User: What surface of the target does this nanobody cover? The target is a bacterial stress-response A/B barrel domain-containing protein.

Target: MAAGFMLSCQNQPSQEEKTVEKVIEKKIIKGEKVLRHVVLFKFKDESSAEDVKKVEDAFLGLSSKIEQIQDLEWGINNSPEGLDQGFTHCFLVTFASEEDRAIYLPHPDHKAFVDVLGPHLDKVLVVDYWTAD

Starting nanobody: EVQLVESGGGLVQPGGSLTLSCAASGFTFSDIWMAWYRQAPGKKRELVAGVSPSGYTDYMDSVKGRFTISRDNAKNSVYLQMNSLRAEDTAVYYCAALVLGKDGRVYDYWGQGTLVTVSS

This is the structural model for those sequences.
Amino acid sequence: MAAGFMLSCQNQPSQEEKTVEKVIEKKIIKGEKVLRHVVLFKFKDESSAEDVKKVEDAFLGLSSKIEQIQDLEWGINNSPEGLDQGFTHCFLVTFASEEDRAIYLPHPDHKAFVDVLGPHLDKVLVVDYWTAD
Amino acid sequence: EVQLVESGGGLVQPGGSLTLSCAASGFTFSDIWMAWYRQAPGKKRELVAGVSPSGYTDYMDSVKGRFTISRDNAKNSVYLQMNSLRAEDTAVYYCAALVLGKDGRVYDYWGQGTLVTVSS
């Protein structure tokens, strides 16, 4: 039920928002806000390195297939504090907008990726956020 | 309640064929990855074949070209057609449903298993 929750209700103007708008004007000169879609995976113990490689390649291949992916970055979790909860992989997908994410999620190529992932996935955590100015 | 009931196991000679069936209930079958696993005596349970909600299939290398997994969403059933059977295919075969929970964990549901014996 990935489409079941929306964070569309956060804007409530105030005096601090006018001050933030001035700060945003300075940050707009330096860059634009983007929407980050962070996906953490843990794979099943019985899935081989070859199985996991297929999933990695399929995820990375999405950037050439889905126009709405502004950027894609990933890595293997090397956090030292023992707080990783077993997650080994992090994929960071960048969208220009919530509308682009809404095109991405049901996209046929994304669904084809989910088919490749399915037999190997043990658990997933997803965090979406707008970048701060 | 999730229920998975396998059938179709039995004794077959090398080179023979069997069709395993799994009847599923207690979940929305059309949204769920279905799989066949097997476990031979003294060995770990291993994934044999899987089929996604969209019909994507994958197979372990040793059965590729000999086994075919399929699903029938109208009958809430998954099948494993096993051809060119070999002695090393002898195992208890388990139907499994792989369900992604709202907590982000994948939960495995298993049937009771059906025995396949390949022997001359």

Expert: It covers a helix, loop and strand near the target's C-terminus, plus a neighbouring loop. Every structure and effect on binding described here comes from computation, not experiment.

The nanobody's CDR2 meets target Asp115 on the helix, while its Trp33 and Leu98 rest against target Pro119 in the loop. Its CDR3 forms backbone hydrogen bonds with the strand at target Asp122 and Val124. This design is our first reference, and any candidate that beats the reference replaces it.

User: What does leucine in place of Tyr56 do in CDR2?

Expert: It is predicted to destabilize the complex. Tyrosine touches target Asp115 and Val116, whereas the smaller leucine reaches only Asp115. A salt bridge between binder Asp58 and target Lys54 also disappears.

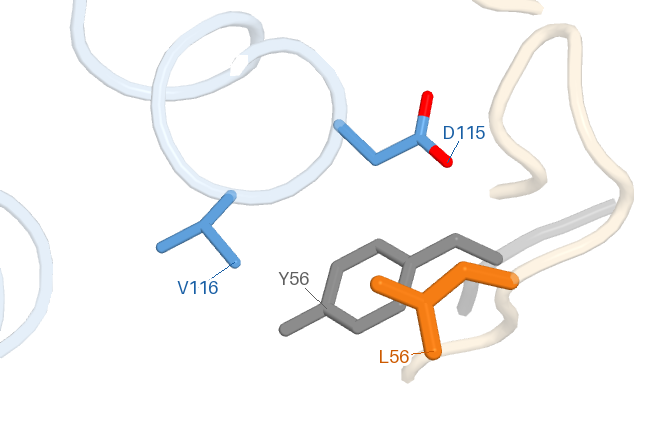
Leucine in place of Tyr56, with the old side chain gray, the new one orange, and target Asp115 and Val116 blue. Only one of the repeated predictions is pictured each time, with dashes for its possible hydrogen bonds; a bond that most other predictions lack is treated as absent in the text.

User: And glycine in place of Ser52, with alanine in place of Pro53?

Expert: This candidate comes out ahead in the prediction and becomes the reference. Serine's hydrogen bond to target Asp115 goes, but the binder's backbone at 53, 54 and 55 now bonds to that aspartate. Proline lacks an amide hydrogen, so alanine adds a donor, and glycine may make room for the carboxylate. This apparently outweighs losing binder Trp33's contact with target Gly118 and binder Asp58's salt bridge, though neither substitution can be credited alone.

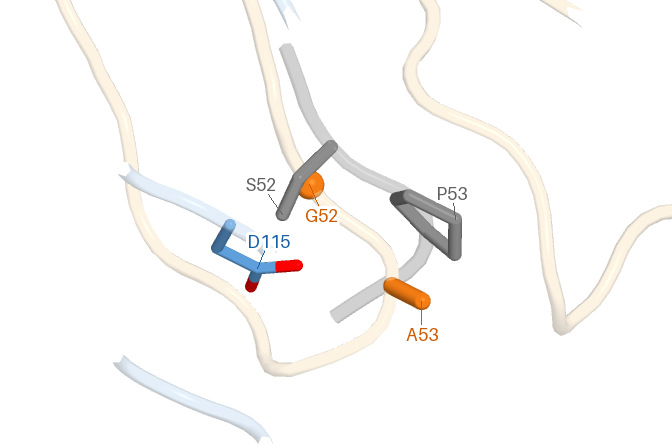
Glycine in place of Ser52 and alanine in place of Pro53, beside target Asp115.

User: In CDR3, what about aspartate in place of Gly104?

Expert: It comes out far behind in the prediction. Glycine's backbone hydrogen-bonds to that of target Val124, but with aspartate the nanobody cannot be placed reliably.

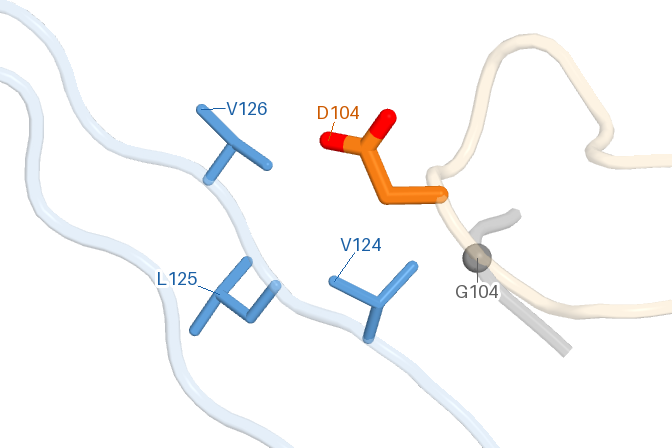
Aspartate in place of Gly104, near target Val124, Leu125 and Val126.

User: Glutamate in place of Gly104, with methionine in place of Val106?

Expert: The pair is predicted to destabilize the complex greatly. Valine lies against target Leu121 and pairs with Asp122's backbone, so both residues bonded to the strand change together. No trustworthy arrangement emerges to apportion the blame.

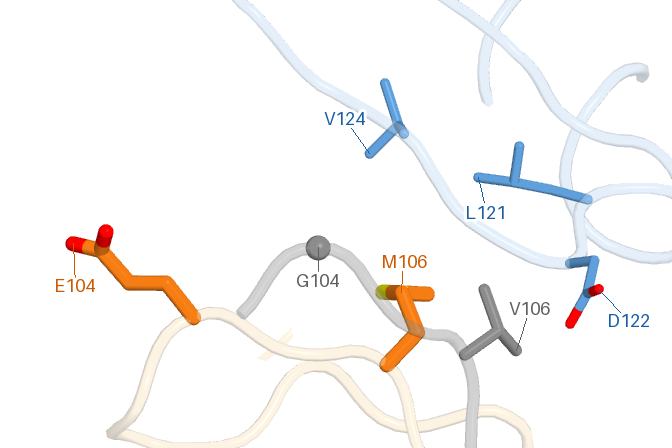
Glutamate in place of Gly104 and methionine in place of Val106, overlaid on the earlier pose by target Leu121, Asp122 and Val124.

User: How does tyrosine in place of Gly104 fare?

Expert: The prediction puts it far behind. A defined bond to target Val124 gives way to uncertain docking. Since tyrosine is neutral, negative charge alone is unlikely to explain the losses here.

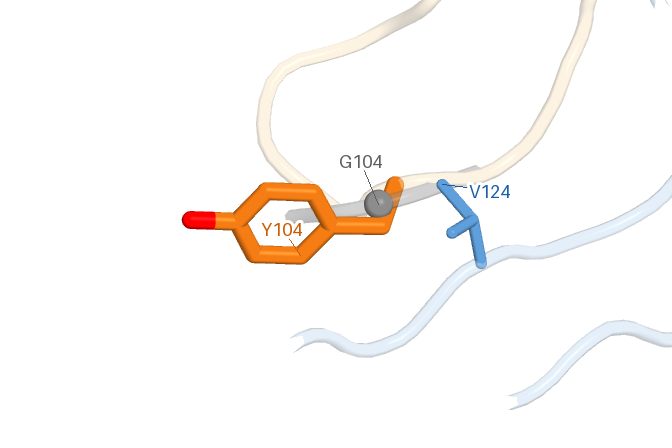
Tyrosine in place of Gly104, beside target Val124.

User: Tryptophan in place of Gly104, plus glutamate in place of Arg105?

Expert: These are predicted to destabilize the complex severely. Arginine sits against the similarly charged target Lys123, so glutamate might seem suitable, but the new contacts cannot be established. Every candidate lacking Gly104 fares badly, suggesting that strand pairing needs glycine's small size or backbone flexibility.

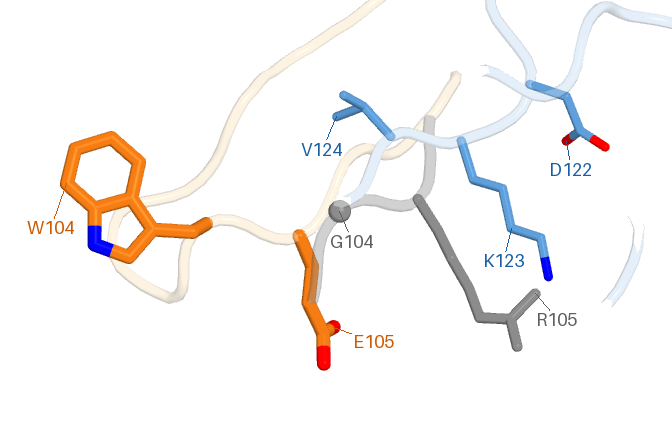
Tryptophan in place of Gly104 and glutamate in place of Arg105, overlaid on the earlier pose by target Asp122, Lys123 and Val124.

User: What happens with glutamate in place of Leu98, also in CDR3?

Expert: It falls far behind in the prediction. Leucine contacts target Pro119, while the glutamate candidate has no dependable placement. Burying a carboxylate against proline's nonpolar ring is probably costly.

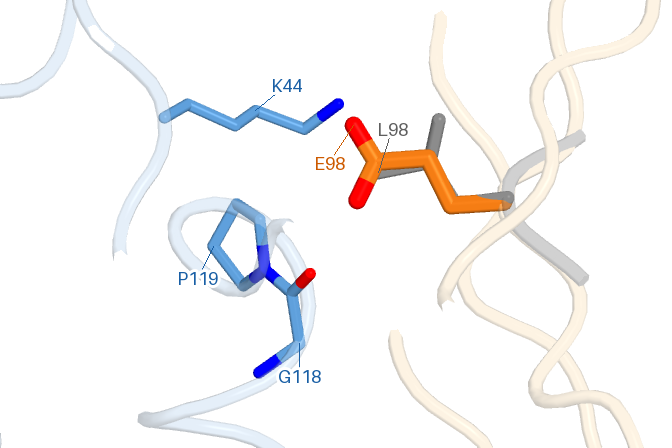
Glutamate in place of Leu98, overlaid on the earlier pose by target Lys44, Gly118 and Pro119.

User: And tryptophan in place of Leu98?

Expert: Tryptophan is predicted to stabilize the complex and joins the reference. It keeps the contact with target Pro119 and adds Lys44 and Gly118, while binder Trp33 regains Gly118. A broad aromatic face plausibly covers the proline ring and lysine's hydrocarbon stem better than leucine does.

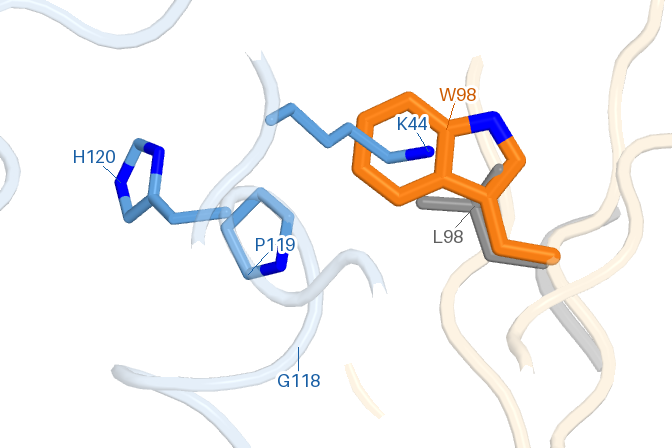
Tryptophan in place of Leu98, among target Lys44, Gly118, Pro119 and His120.

User: Lysine in place of Arg105?

Expert: The prediction is about level, so arginine stays. Lysine only grazes target Asp122 and Lys123. Reduced repulsion from Lys123 may offset the lost packing against it.

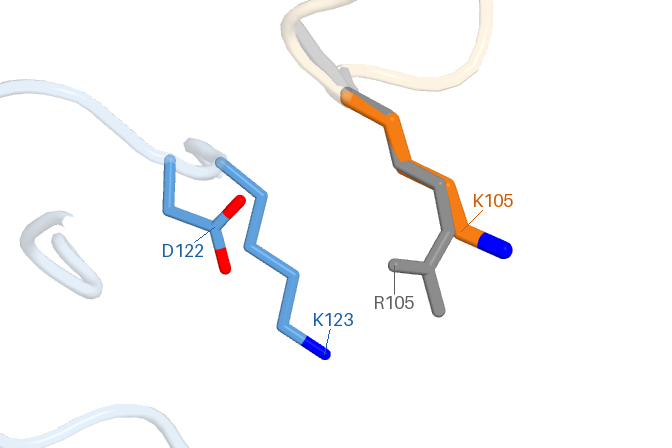
Lysine in place of Arg105, near target Asp122 and Lys123.

User: What about asparagine in place of Tyr56?

Expert: Predicted stability is essentially unchanged, and the reference keeps tyrosine. Both residues bond to target Asp115 through the backbone. Asparagine adds another hydrogen bond to it but gives up target Val116, apparently an even trade.

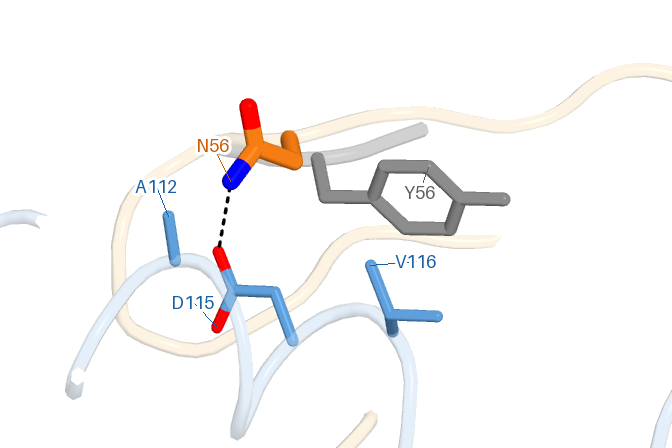
Asparagine in place of Tyr56, near target Ala112, Asp115 and Val116.

User: Leucine in place of Ile32 in CDR1, with phenylalanine in place of Trp98?

Expert: Together they come out ahead in the prediction, and both carry forward. Isoleucine has no consistent target contact, whereas leucine reaches target Gly118. Phenylalanine relinquishes that glycine but retains target Lys44 and Pro119. Binder Asp108 gains a salt bridge to Lys44, while also nearing the negative target Glu46. The two new side chains may share the surface more snugly, but their contributions cannot be separated.

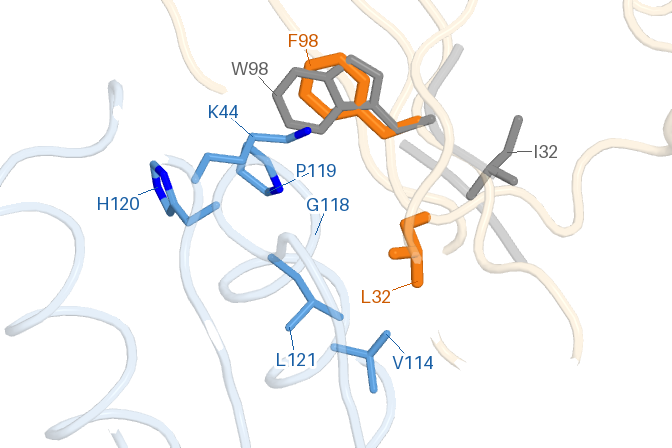
Leucine in place of Ile32 and phenylalanine in place of Trp98, with target residues including Lys44, Gly118 and Pro119.

User: In CDR2, lysine in place of both Ser54 and Gly55?

Expert: That is predicted to destabilize the complex. Both backbone bonds to target Asp115 persist, and position 54 now touches Asp115 as well as target Lys111, so the contacts don't explain the loss. Positive charge near Lys111, or strain from replacing glycine, could contribute.

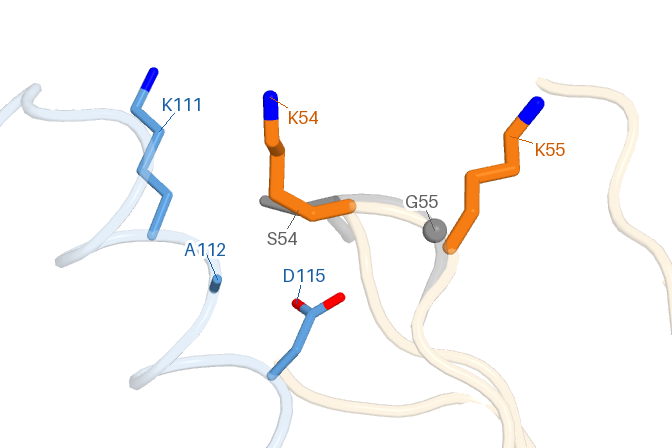
Lysine in place of Ser54 and Gly55, near target Lys111, Ala112 and Asp115.

User: Tyrosine in place of Asp58, with lysine in place of Phe98?

Expert: This candidate lands far behind in the prediction. Neither residue at 58 in CDR2 engages the target steadily. Lysine at 98 still touches target Pro119, but swaps packing against target Lys44 for a nearby like charge, and binder Trp33 loses target Gly118. Position 98 is the likelier cause, though it isn't tested alone.

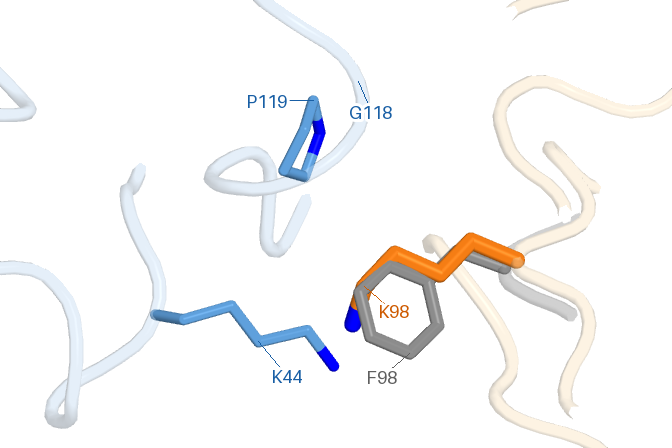
Lysine in place of Phe98, beside target Lys44, Gly118 and Pro119.

User: What does leucine in place of Trp33 do in CDR1?

Expert: It is predicted to destabilize the complex sharply. Leucine still touches target Gly118 and Pro119, but binder Leu32 loses Gly118, and binder Gly55 and Tyr56 lose their backbone bonds to target Asp115. New contacts from binder Leu47, Ser54 and Asp58 don't compensate. Tryptophan's bulk may hold the neighbouring loops in position.

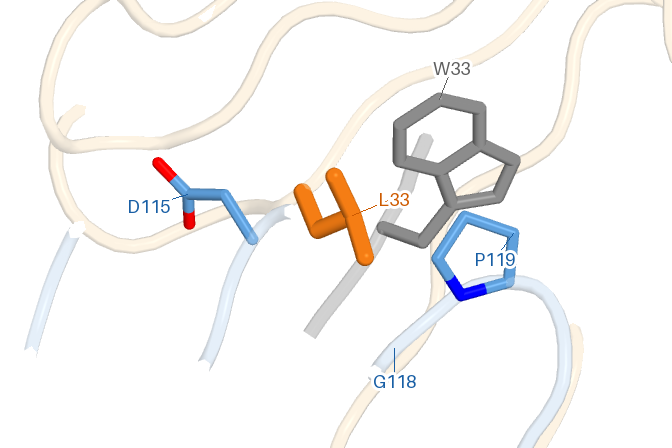
Leucine in place of Trp33, near target Asp115, Gly118 and Pro119.

User: And tyrosine in place of Leu32?

Expert: In the prediction, it comes out far behind. Leucine's contact with target Gly118 vanishes, tyrosine finds no lasting partner, and binder Gly55 loses its bond to target Asp115. The ring may be too large for this spot.

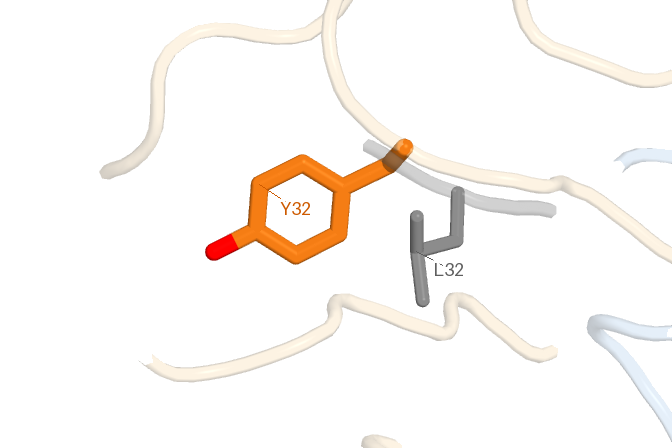
Tyrosine in place of Leu32, with the old binder overlaid on the new pose and no target residue close enough to draw.

User: Which design is best overall?

Expert: The one carrying Leu32, Gly52, Ala53 and Phe98, which comes out far ahead of the start in the prediction and has a confidently modelled interface.

Final nanobody: EVQLVESGGGLVQPGGSLTLSCAASGFTFSDLWMAWYRQAPGKKRELVAGVGASGYTDYMDSVKGRFTISRDNAKNSVYLQMNSLRAEDTAVYYCAAFVLGKDGRVYDYWGQGTLVTVSS

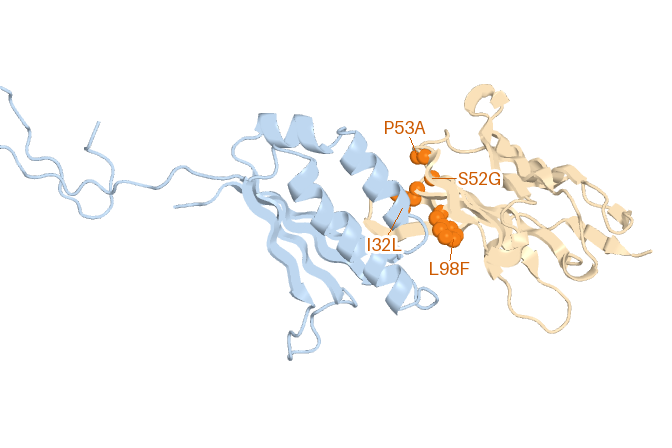
The final complex, with the target pale blue, the binder pale orange and side chains differing from the start as orange spheres.

User: What does this target want from a binder?

Expert: The predictions favor a CDR2 whose backbone cradles target Asp115, as it does with Gly52 and Ala53 together, and tyrosine or asparagine at 56. Over target Gly118 and Pro119 they favor nonpolar cover: leucine at 32, tryptophan at 33 and an aromatic ring at 98 that also reaches target Lys44. Along the strand, they favor keeping binder Gly104 and Val106 paired with target Val124 and Asp122, with arginine or lysine at 105.

They argue against replacing Gly104, putting either charge at 98, placing lysines at both 54 and 55, and using tyrosine at 32 or leucine at 33 or 56.